Changing a nanobody against a putative Pasteurellaceae synthase

The binder covers a patch of helices and neighboring loops where nonpolar side chains lie among lysines and amides. The target is a putative 2-succinyl-6-hydroxy-2,4-cyclohexadiene-1-carboxylate synthase from Pasteurellaceae, possibly one domain of it. Every structure here is modelled, and every effect comes from comparing predicted interfaces rather than from measurement.

Target: MDEQITLCFLHGLLGSGEDWQEVIQYIQKNAPLIKCITLDLPFHGDEKKTCVKDFAETEIFIQKEIERKIGNESYWLIGYSLGGRIALDFVLQKNVNKNLQGLILEGANFGLSSEEERKARWANDVKWANRFATEALSNVLADWYQQKVFSHLNDKQRQALITKRAGNSGTGIAQMLKATSLAKQEYFLSPSWIIKWEIFRKQHHVVYICGERDEKFKKLAKNIQIPMRVIPNAGHNSHQENPEAFAQSLLDYVKSCYEV

Starting nanobody: QVQLVESGGGLVQAGGSLKVSCAASGRSVSDYIMAWFRQAPGKEREFVSGILFSGRTIYADSVKGRFTISRDNTKNTVSLQMDSLKPEDTAVYYCAAFGPSDDPDDAGIVTAYWGQGTQVTVSS

Here is the predicted structure of the unmutated complex.
């Protein structure tokens, strides 16, 4: 194989490219010819001053960052949670070209199937956004990590996350919650989108990664019939909760796609 | 390039049945996701039914339980059996083939190929 393998990582809400550090360290040690690139999303990390209003502006930003950091080379897109939803939207809106080799989704949602669900989600996201914009960040984070998707965490783990995420801009996070709300995401399993998704899967390598304890998203992956890899001893944020297992599973999958 | 020709349209009374067919040439129907769309006067073209690469079928909610899509790779055809027809099913029915572009420089671009359509009219 003479082709350069480049992995481009998109973090979740409240995160940054640094969230991938332990995964990348494993890859550098075990597969040093693989290039790893991280992107900070708008309002996050080194992009705290980068503003977007919706998915369309986010897609433009991601395209520019891929071009700047990767150029015209082939790449894989790996997205966690919010980053996975952005990656999914990006590849299906025809923002990708022949350079994209594969898509790896960690705990990403394919959208909401009914207007009722979208209205309820929007109301909930606006409530969180108002809290992030106006309240002390540590207090908002304490409640944020009590949500059902984090129910597998103990109090020590939640406190560590609160401390780790304290450097975020509350007003920036509020804007990102609204700009890329699940309520505003297309339902990619609808009749109008499922055709595009099925063709994308035919043309590209696709895998879903879930933590062993992430029952909601394991069920989602099974329901949409996407190939799935399970990370032991991990919940929703499997790349942080068991980074070595995540990295090994990622490497094994990527390498298997280049085997004759 | 795949070419698609629909047939089997016509006039039918409400509650009746009709089968429309799509003959493909140039390429195999198995190279594509095959679908039926319809367009009523003054309305936008809307999805009716599709058959995915796996053979899995999908249906718009308005036709679920009444319409059945099928594919015959030997005859290179796709068919839509329409039962319990209603006046609101009146439309031009179009066969569509969705697949990757033939141009390798356009990888990831979904290309749609359309037939000329066949009229289905359901009288009350």
């Amino acid at each position: 194989m003479d082709e350069q393998i480049t992995l481009c990582f998109l973090h979740g809400l409240l995160g940054s490219g640094e969230d991938w550090q332990e995964v990348i360290q494993y890859i550098q040690k075990n597969a040093p010819l693989i290039k790893c690139i991280t992107l900070d999303l708008p309002f996050h990390g080194d992009e705290k001053k980068t503003c977007v209003k919706d998915f369309a502006e986010t897609e433009i930003f991601i395209q520019k960052e891929i071009e700047r950091k990767i150029g015209n080379e082939s790449y894989w897109l790996i997205g966690y949670s919010l980053g996975g939803r952005i990656a999914l939207d990006f590849v299906l809106q025809k923002n990708v070209n022949k350079n994209l080799q594969g898509l790896i989704l960690e705990g990403a949602n394919f959208g909401l199937s009914s207007e009722e669900e979208r209205k309820a989600r929007w109301a909930n996201d606006v409530k969180w956004a108002n809290r992030f914009a106006t309240e002390a960040l540590s207090n908002v984070l304490a409640d944020w990590y009590q949500q059902k998707v984090f129910s597998h965490l103990n109090d020590k783990q939640r406190q560590a996350l609160i401390t780790k995420r304290a450097g975020n801009s509350g007003t920036g996070i509020a804007q990102m919650l609204k700009a890329t709300s699940l309520a505003k995401q297309e339902y990619f399993l609808s009749p109008s989108w499922i055709i595009k998704w099925e063709i994308f899967r035919k043309q590209h390598h696709v895998v879903y990664i879930c933590g062993e304890r992430d029952e909601k998203f394991k069920k989602l992956a099974k329901n949409i019939q996407i190939p799935m890899r399970v990370i032991p001893n991990a919940g929703h944020n499997s790349h942080q909760e068991n980074p070595e297992a995540f990295a090994q599973s990622l490497l094994d999958y990527v390498k298997s796609c280049y085997e004759v | 390039q795949v070419q698609l020709v629909e047939s089997g349209g016509g006039l039918v009374q409400a509650g009746g049945s009709l089968k429309v067919s799509c003959a493909a040439s140039g390429r195999s129907v198995s190279d594509y996701i095959m679908a039926w769309f319809r367009q009523a006067p003054g309305k936008e073209r809307e999805f009716v039914s599709g058959i995915l690469f796996s053979g899995r079928t999908i249906y718009a909610d308005s036709v679920k339980g009444r319409f059945t899509i099928s594919r015959d790779n030997t005859k290179n055809t796709v068919s839509l059996q329409m039962d319990s027809l209603k006046p609101e099913d009146t439309a031009v029915y179009y066969c569509a083939a969705f697949g990757p572009s033939d141009d390798p420089d356009d990888a990831g671009i979904v290309t749609a190929y359309w037939g000329q359509g066949t009229q289905v009219t359901v009288s009350s």

Numbering runs sequentially along each chain, without an antibody scheme. Each round changes the parent sequence, meaning the best binder so far.

Round 1. F98I/V110L likely makes the binder looser than the parent sequence. These CDR3 residues start out against a target helix, F98 on I195 and V110 on I199, and the variant has no reliable pose. Both replacements are hydrophobic, so shape may matter as well as greasiness, though the two effects cannot be separated.

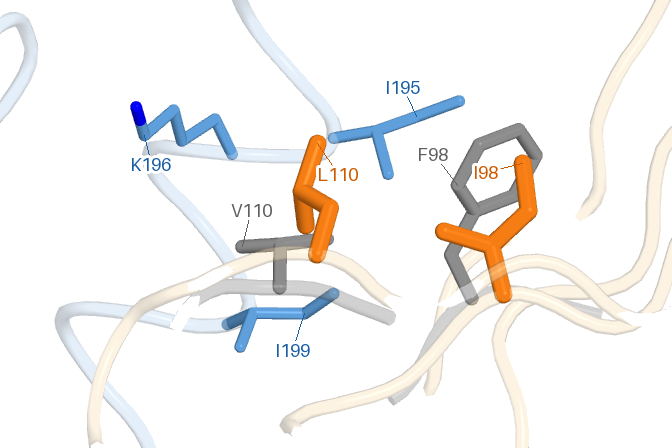
F98I and V110L near target I195, K196 and I199, with old side chains in gray, new ones in orange and target residues in blue. Throughout, dashed lines are the polar contacts of just the one model drawn; only those that persist from model to model count as bonds in the text.

Round 2. For binding to the target, D106N is predicted to be beneficial, and it is carried forward. Neither residue at this CDR3 position holds a steady target contact, so contacts do not explain the gain. Removing a negative charge from an acidic loop may help it settle.

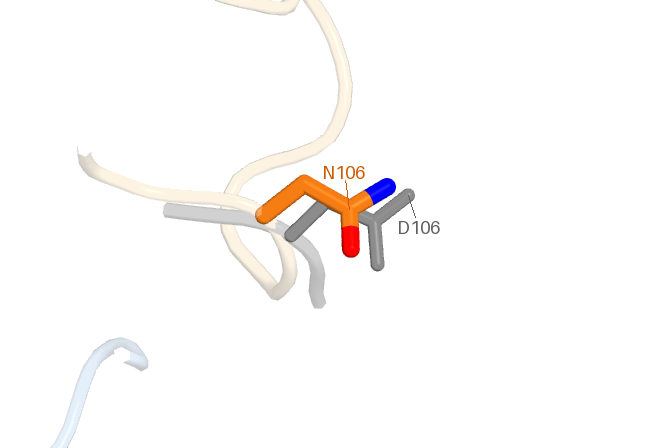
D106N, with no target residue close enough to draw.

Round 3. Once P100H/P104K is made, the modelled interaction is undermined. In the parent's CDR3, P100 rests on target I199 and Q203, while P104 only grazes target K98. The variant cannot be placed confidently. Losing two prolines may loosen the loop, and histidine may fit poorly where the compact ring sat.

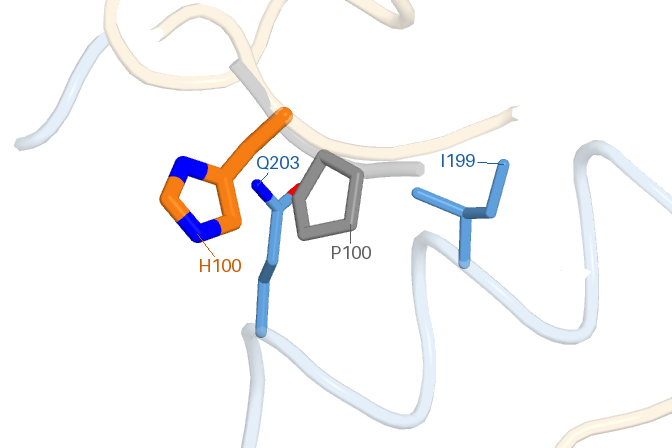
P100H beside target I199 and Q203.

Round 4. R56S/I109L likely leaves binding neither tighter nor looser, and the parent stays. In CDR2, R56 brushes target I194, I224 and Q225, whereas serine brushes only Q225. In CDR3, leucine leans on target N95 as isoleucine did. A backbone hydrogen bond from binder G108 to target Q203 disappears, suggesting that neither it nor the arginine is essential.

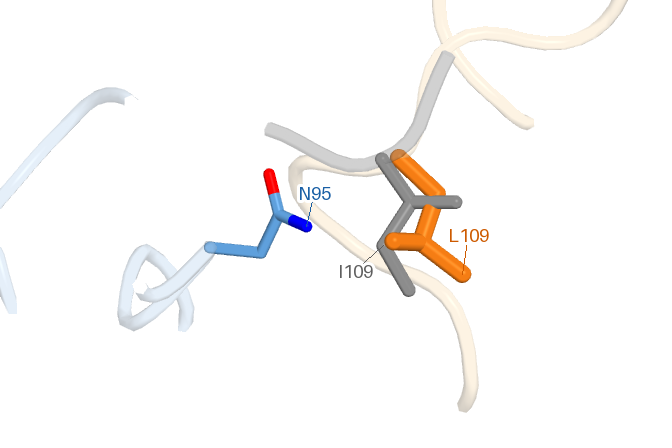
I109L beside target N95.

Round 5. F53V/G108Y is predicted to be very harmful to binding. The parent's F53, in CDR2, lies against target I199 and K202, and G108 makes its backbone bond to Q203. No dependable pose remains. Valine offers less surface than the aromatic ring, and tyrosine adds bulk where there was no side chain; either could be responsible.

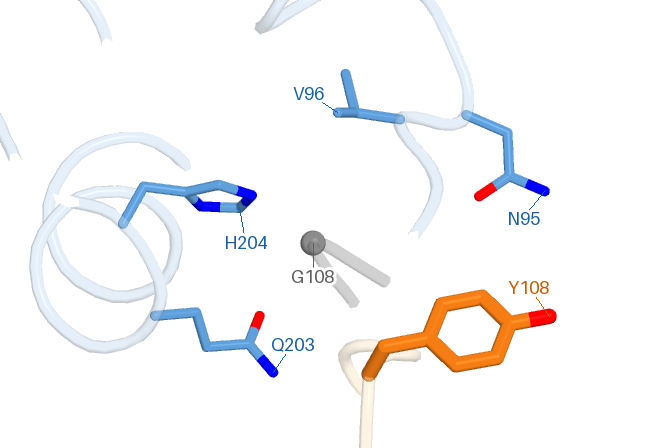
G108Y overlaid on the parent's pose, near target N95, V96, Q203 and H204.

Round 6. With I33T/A107D, the computed interaction is severely weakened, and the binder's position becomes uncertain. I33 in CDR1 had packed against target I195 and I199, a nonpolar pair that probably suits threonine less well. A107 in CDR3 had lightly touched target N95 through K98, Q203 and H204, surroundings that may be too close for a carboxylate.

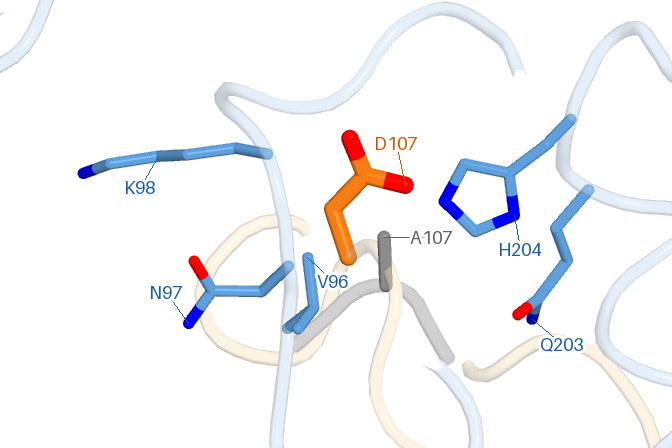
A107D among target V96, N97, K98, Q203 and H204.

Round 7. I58E/A107G likely makes a much looser binder, again without a trustworthy pose. I58 in CDR2 barely reaches target I194, and A107 has only its light contacts. Glutamate brings charge toward a nonpolar residue, while glycine removes a methyl group and frees the backbone. Alanine may be the best fit at 107, but neither replacement is tested alone.

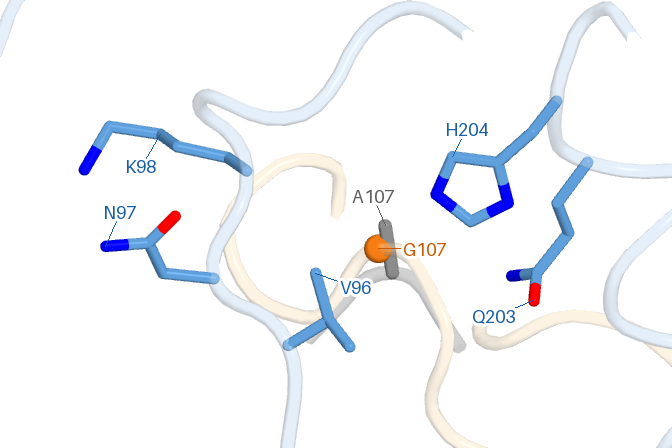
A107G among target V96, N97, K98, Q203 and H204.

Round 8. For binding, P104K/I109G is predicted to be highly beneficial, and both changes enter the parent sequence. K104 packs against target K98, which proline only grazed. Position 109 gives up its contact with target N95 and just skims I199, while binder N106 takes over at N95. The G108 bond to Q203 is lost.

CDR3 seems to reseat itself along the target loop. Since two lysines offer no charge attraction, side-chain packing or backbone freedom is the likelier benefit. P104K also appeared in round 3, so its value may depend on keeping P100 or adding G109.

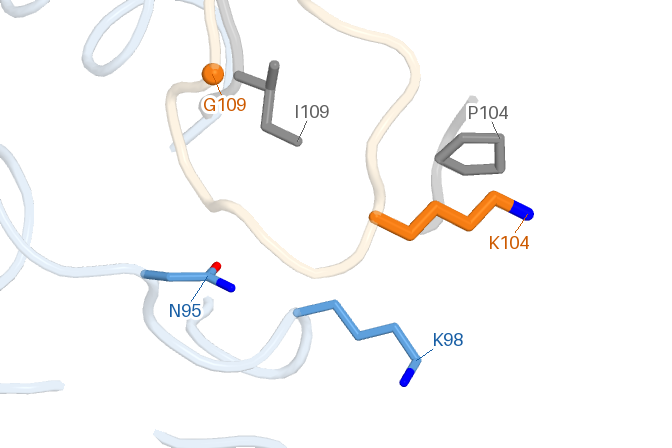
I109G and P104K near target N95 and K98.

Round 9. Once G108M/V110N is made, the predicted interaction is weakened. G108 had been skimming target K196, F200 and H204, and methionine now presses on L92, K94 and K196. However, N110 keeps only I199 of valine's two target partners, K196 and I199. Binder I33 also loses I199, and N106 loses N95. The methionine may push the binder out of register, or the polar asparagine may suit the helix poorly.

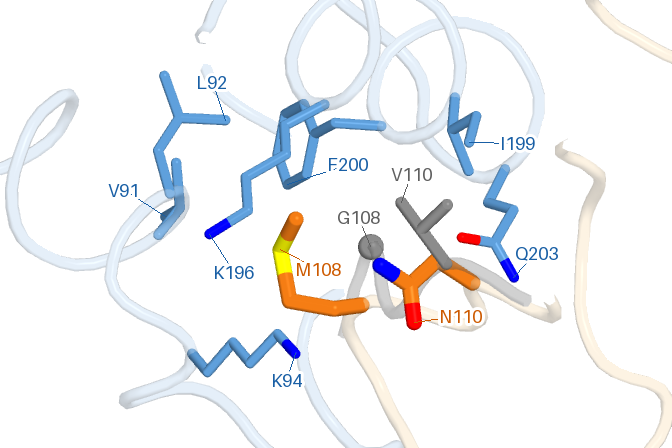
G108M and V110N near target L92, K94, K196 and I199.

Round 10. F98Y/N106Q likely loosens binding relative to the parent. Tyrosine still meets target I195, and glutamine still meets target N95, so the contacts leave the decline unexplained. An added hydroxyl or a longer amide may be enough to disturb the fit.

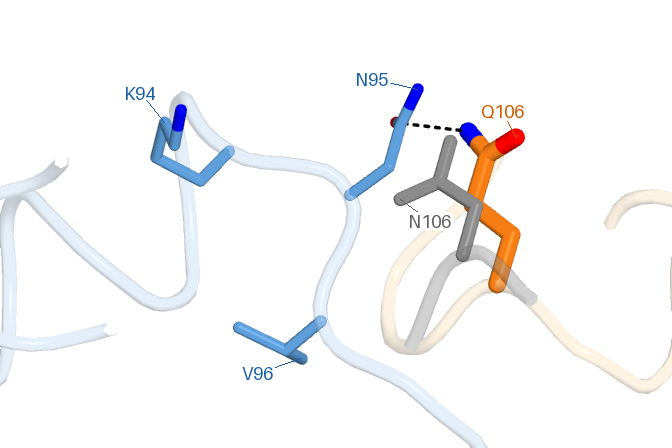
N106Q beside target K94, N95 and V96.

Round 11. S28T/G108A is expected to benefit binding, and the pair is kept. Position 28 in CDR1 has no stable target contact before or after. A108 replaces glycine's glancing contacts with packing on target L92 and K196, and binder A107 now settles against target V96. The methyl group plausibly fills a small hollow and steadies the loop, although a contribution from T28 cannot be excluded.

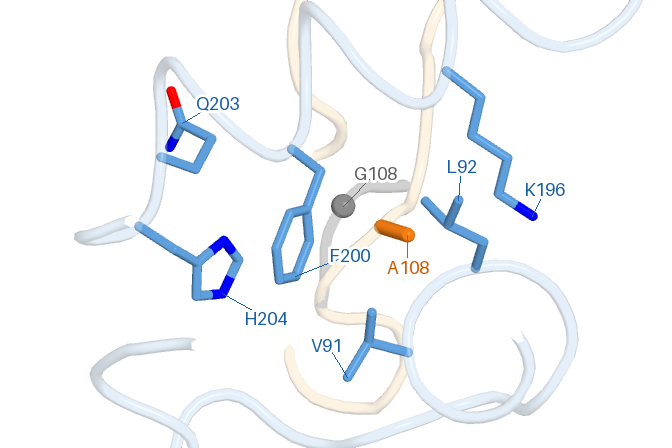
G108A among target V91, L92, K196 and F200.

Round 12. With V29I, the modelled interaction is preserved at about the parent's level, and the change is not adopted. This CDR1 position makes no lasting target contact with either side chain. Binder F53 picks up target E198, without a clear benefit.

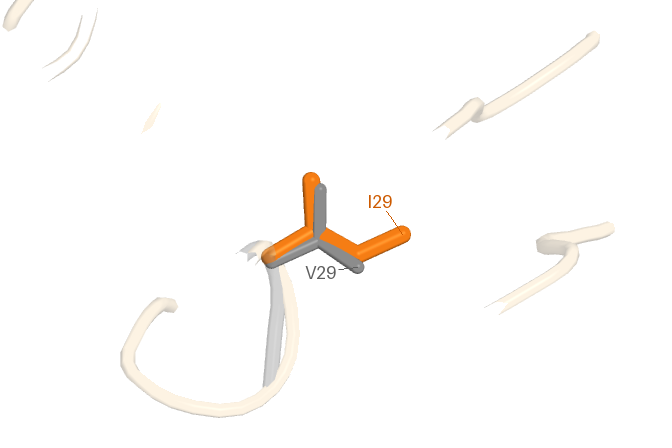
V29I, with no target residue near enough to show.

Round 13. F53E/A108L likely makes the binder far looser, leaving no credible pose. F53 had covered target I199 and K202, and A108 had fitted against L92 and K196. Glutamate could in principle pair with K202, but it sacrifices the ring and sits near target E198. Leucine may also overfill the alanine's space. As in round 5, the effects at 53 and 108 are entangled.

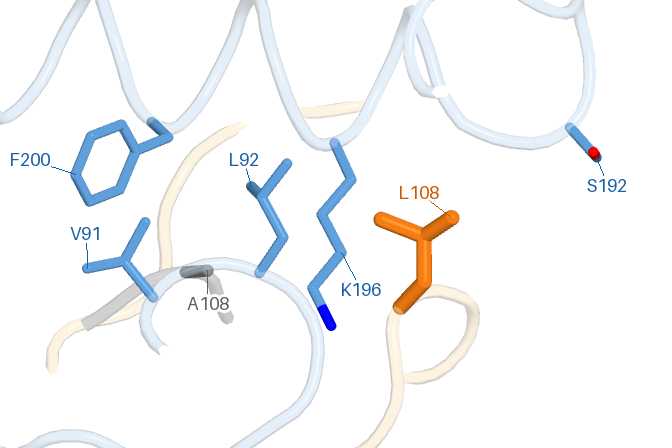
A108L overlaid on the parent's pose, near target V91, L92, K196 and F200.

Round 14. For binding, I33W/N106F is predicted to be severely harmful, and the pose becomes unreliable. In the parent, I33 sits on target I195 and I199, and N106 both packs against and hydrogen bonds to target N95. Tryptophan may crowd the helix, while phenylalanine has no polar group to replace the amide.

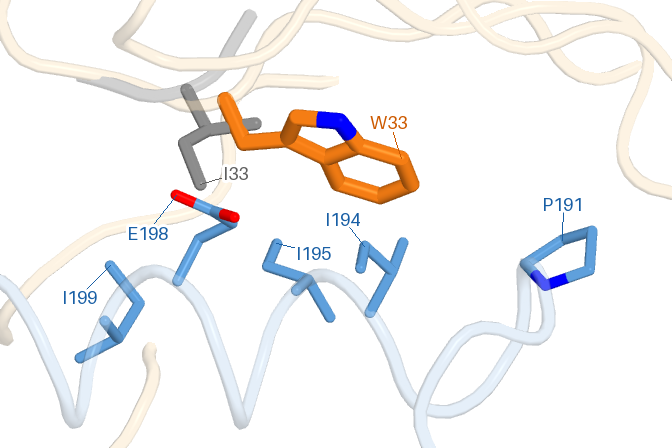
I33W near target I195, E198 and I199.

The best design is the one from round 11, carrying S28T/P104K/D106N/G108A/I109G. Its predicted binding is far better than that of the start, with moderate confidence in the interface.

Final nanobody: QVQLVESGGGLVQAGGSLKVSCAASGRTVSDYIMAWFRQAPGKEREFVSGILFSGRTIYADSVKGRFTISRDNTKNTVSLQMDSLKPEDTAVYYCAAFGPSDDKDNAAGVTAYWGQGTQVTVSS

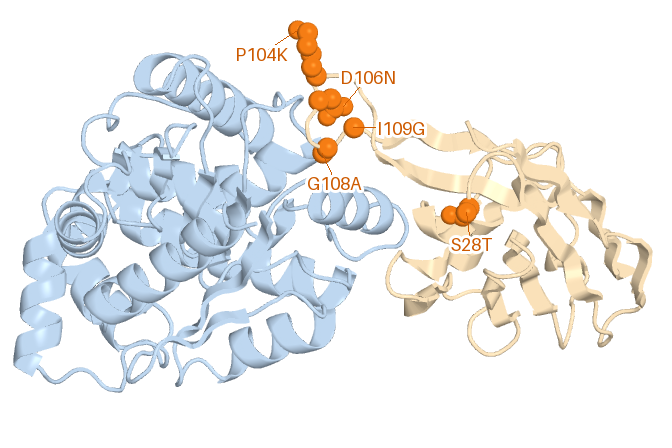
The whole final complex, with the target in pale blue, the binder in pale orange and side chains that differ from the start as orange spheres.

The predictions favor a closely fitted nonpolar cover for the target helix around I195 and I199, supplied by binder I33, F53, F98, P100 and V110. Beside these, binder F47 rests on target P191 and L52 on E198. Along the target loop, they favor polar pairing: backbone hydrogen bonds from binder K104 to K98 and from A107 to V96, and a short neutral amide at 106 for N95. Small residues suit 107 to 109, with alanine at 108 facing target L92 and K196, and glycine at 109.

The changes to avoid, though judged only in pairs, are bulky side chains at 108, polar or oversized ones at 33, loss of the ring at 53 or the proline at 100, and replacement of A107 or V110. Binder positions 29 and 56 appear more forgiving.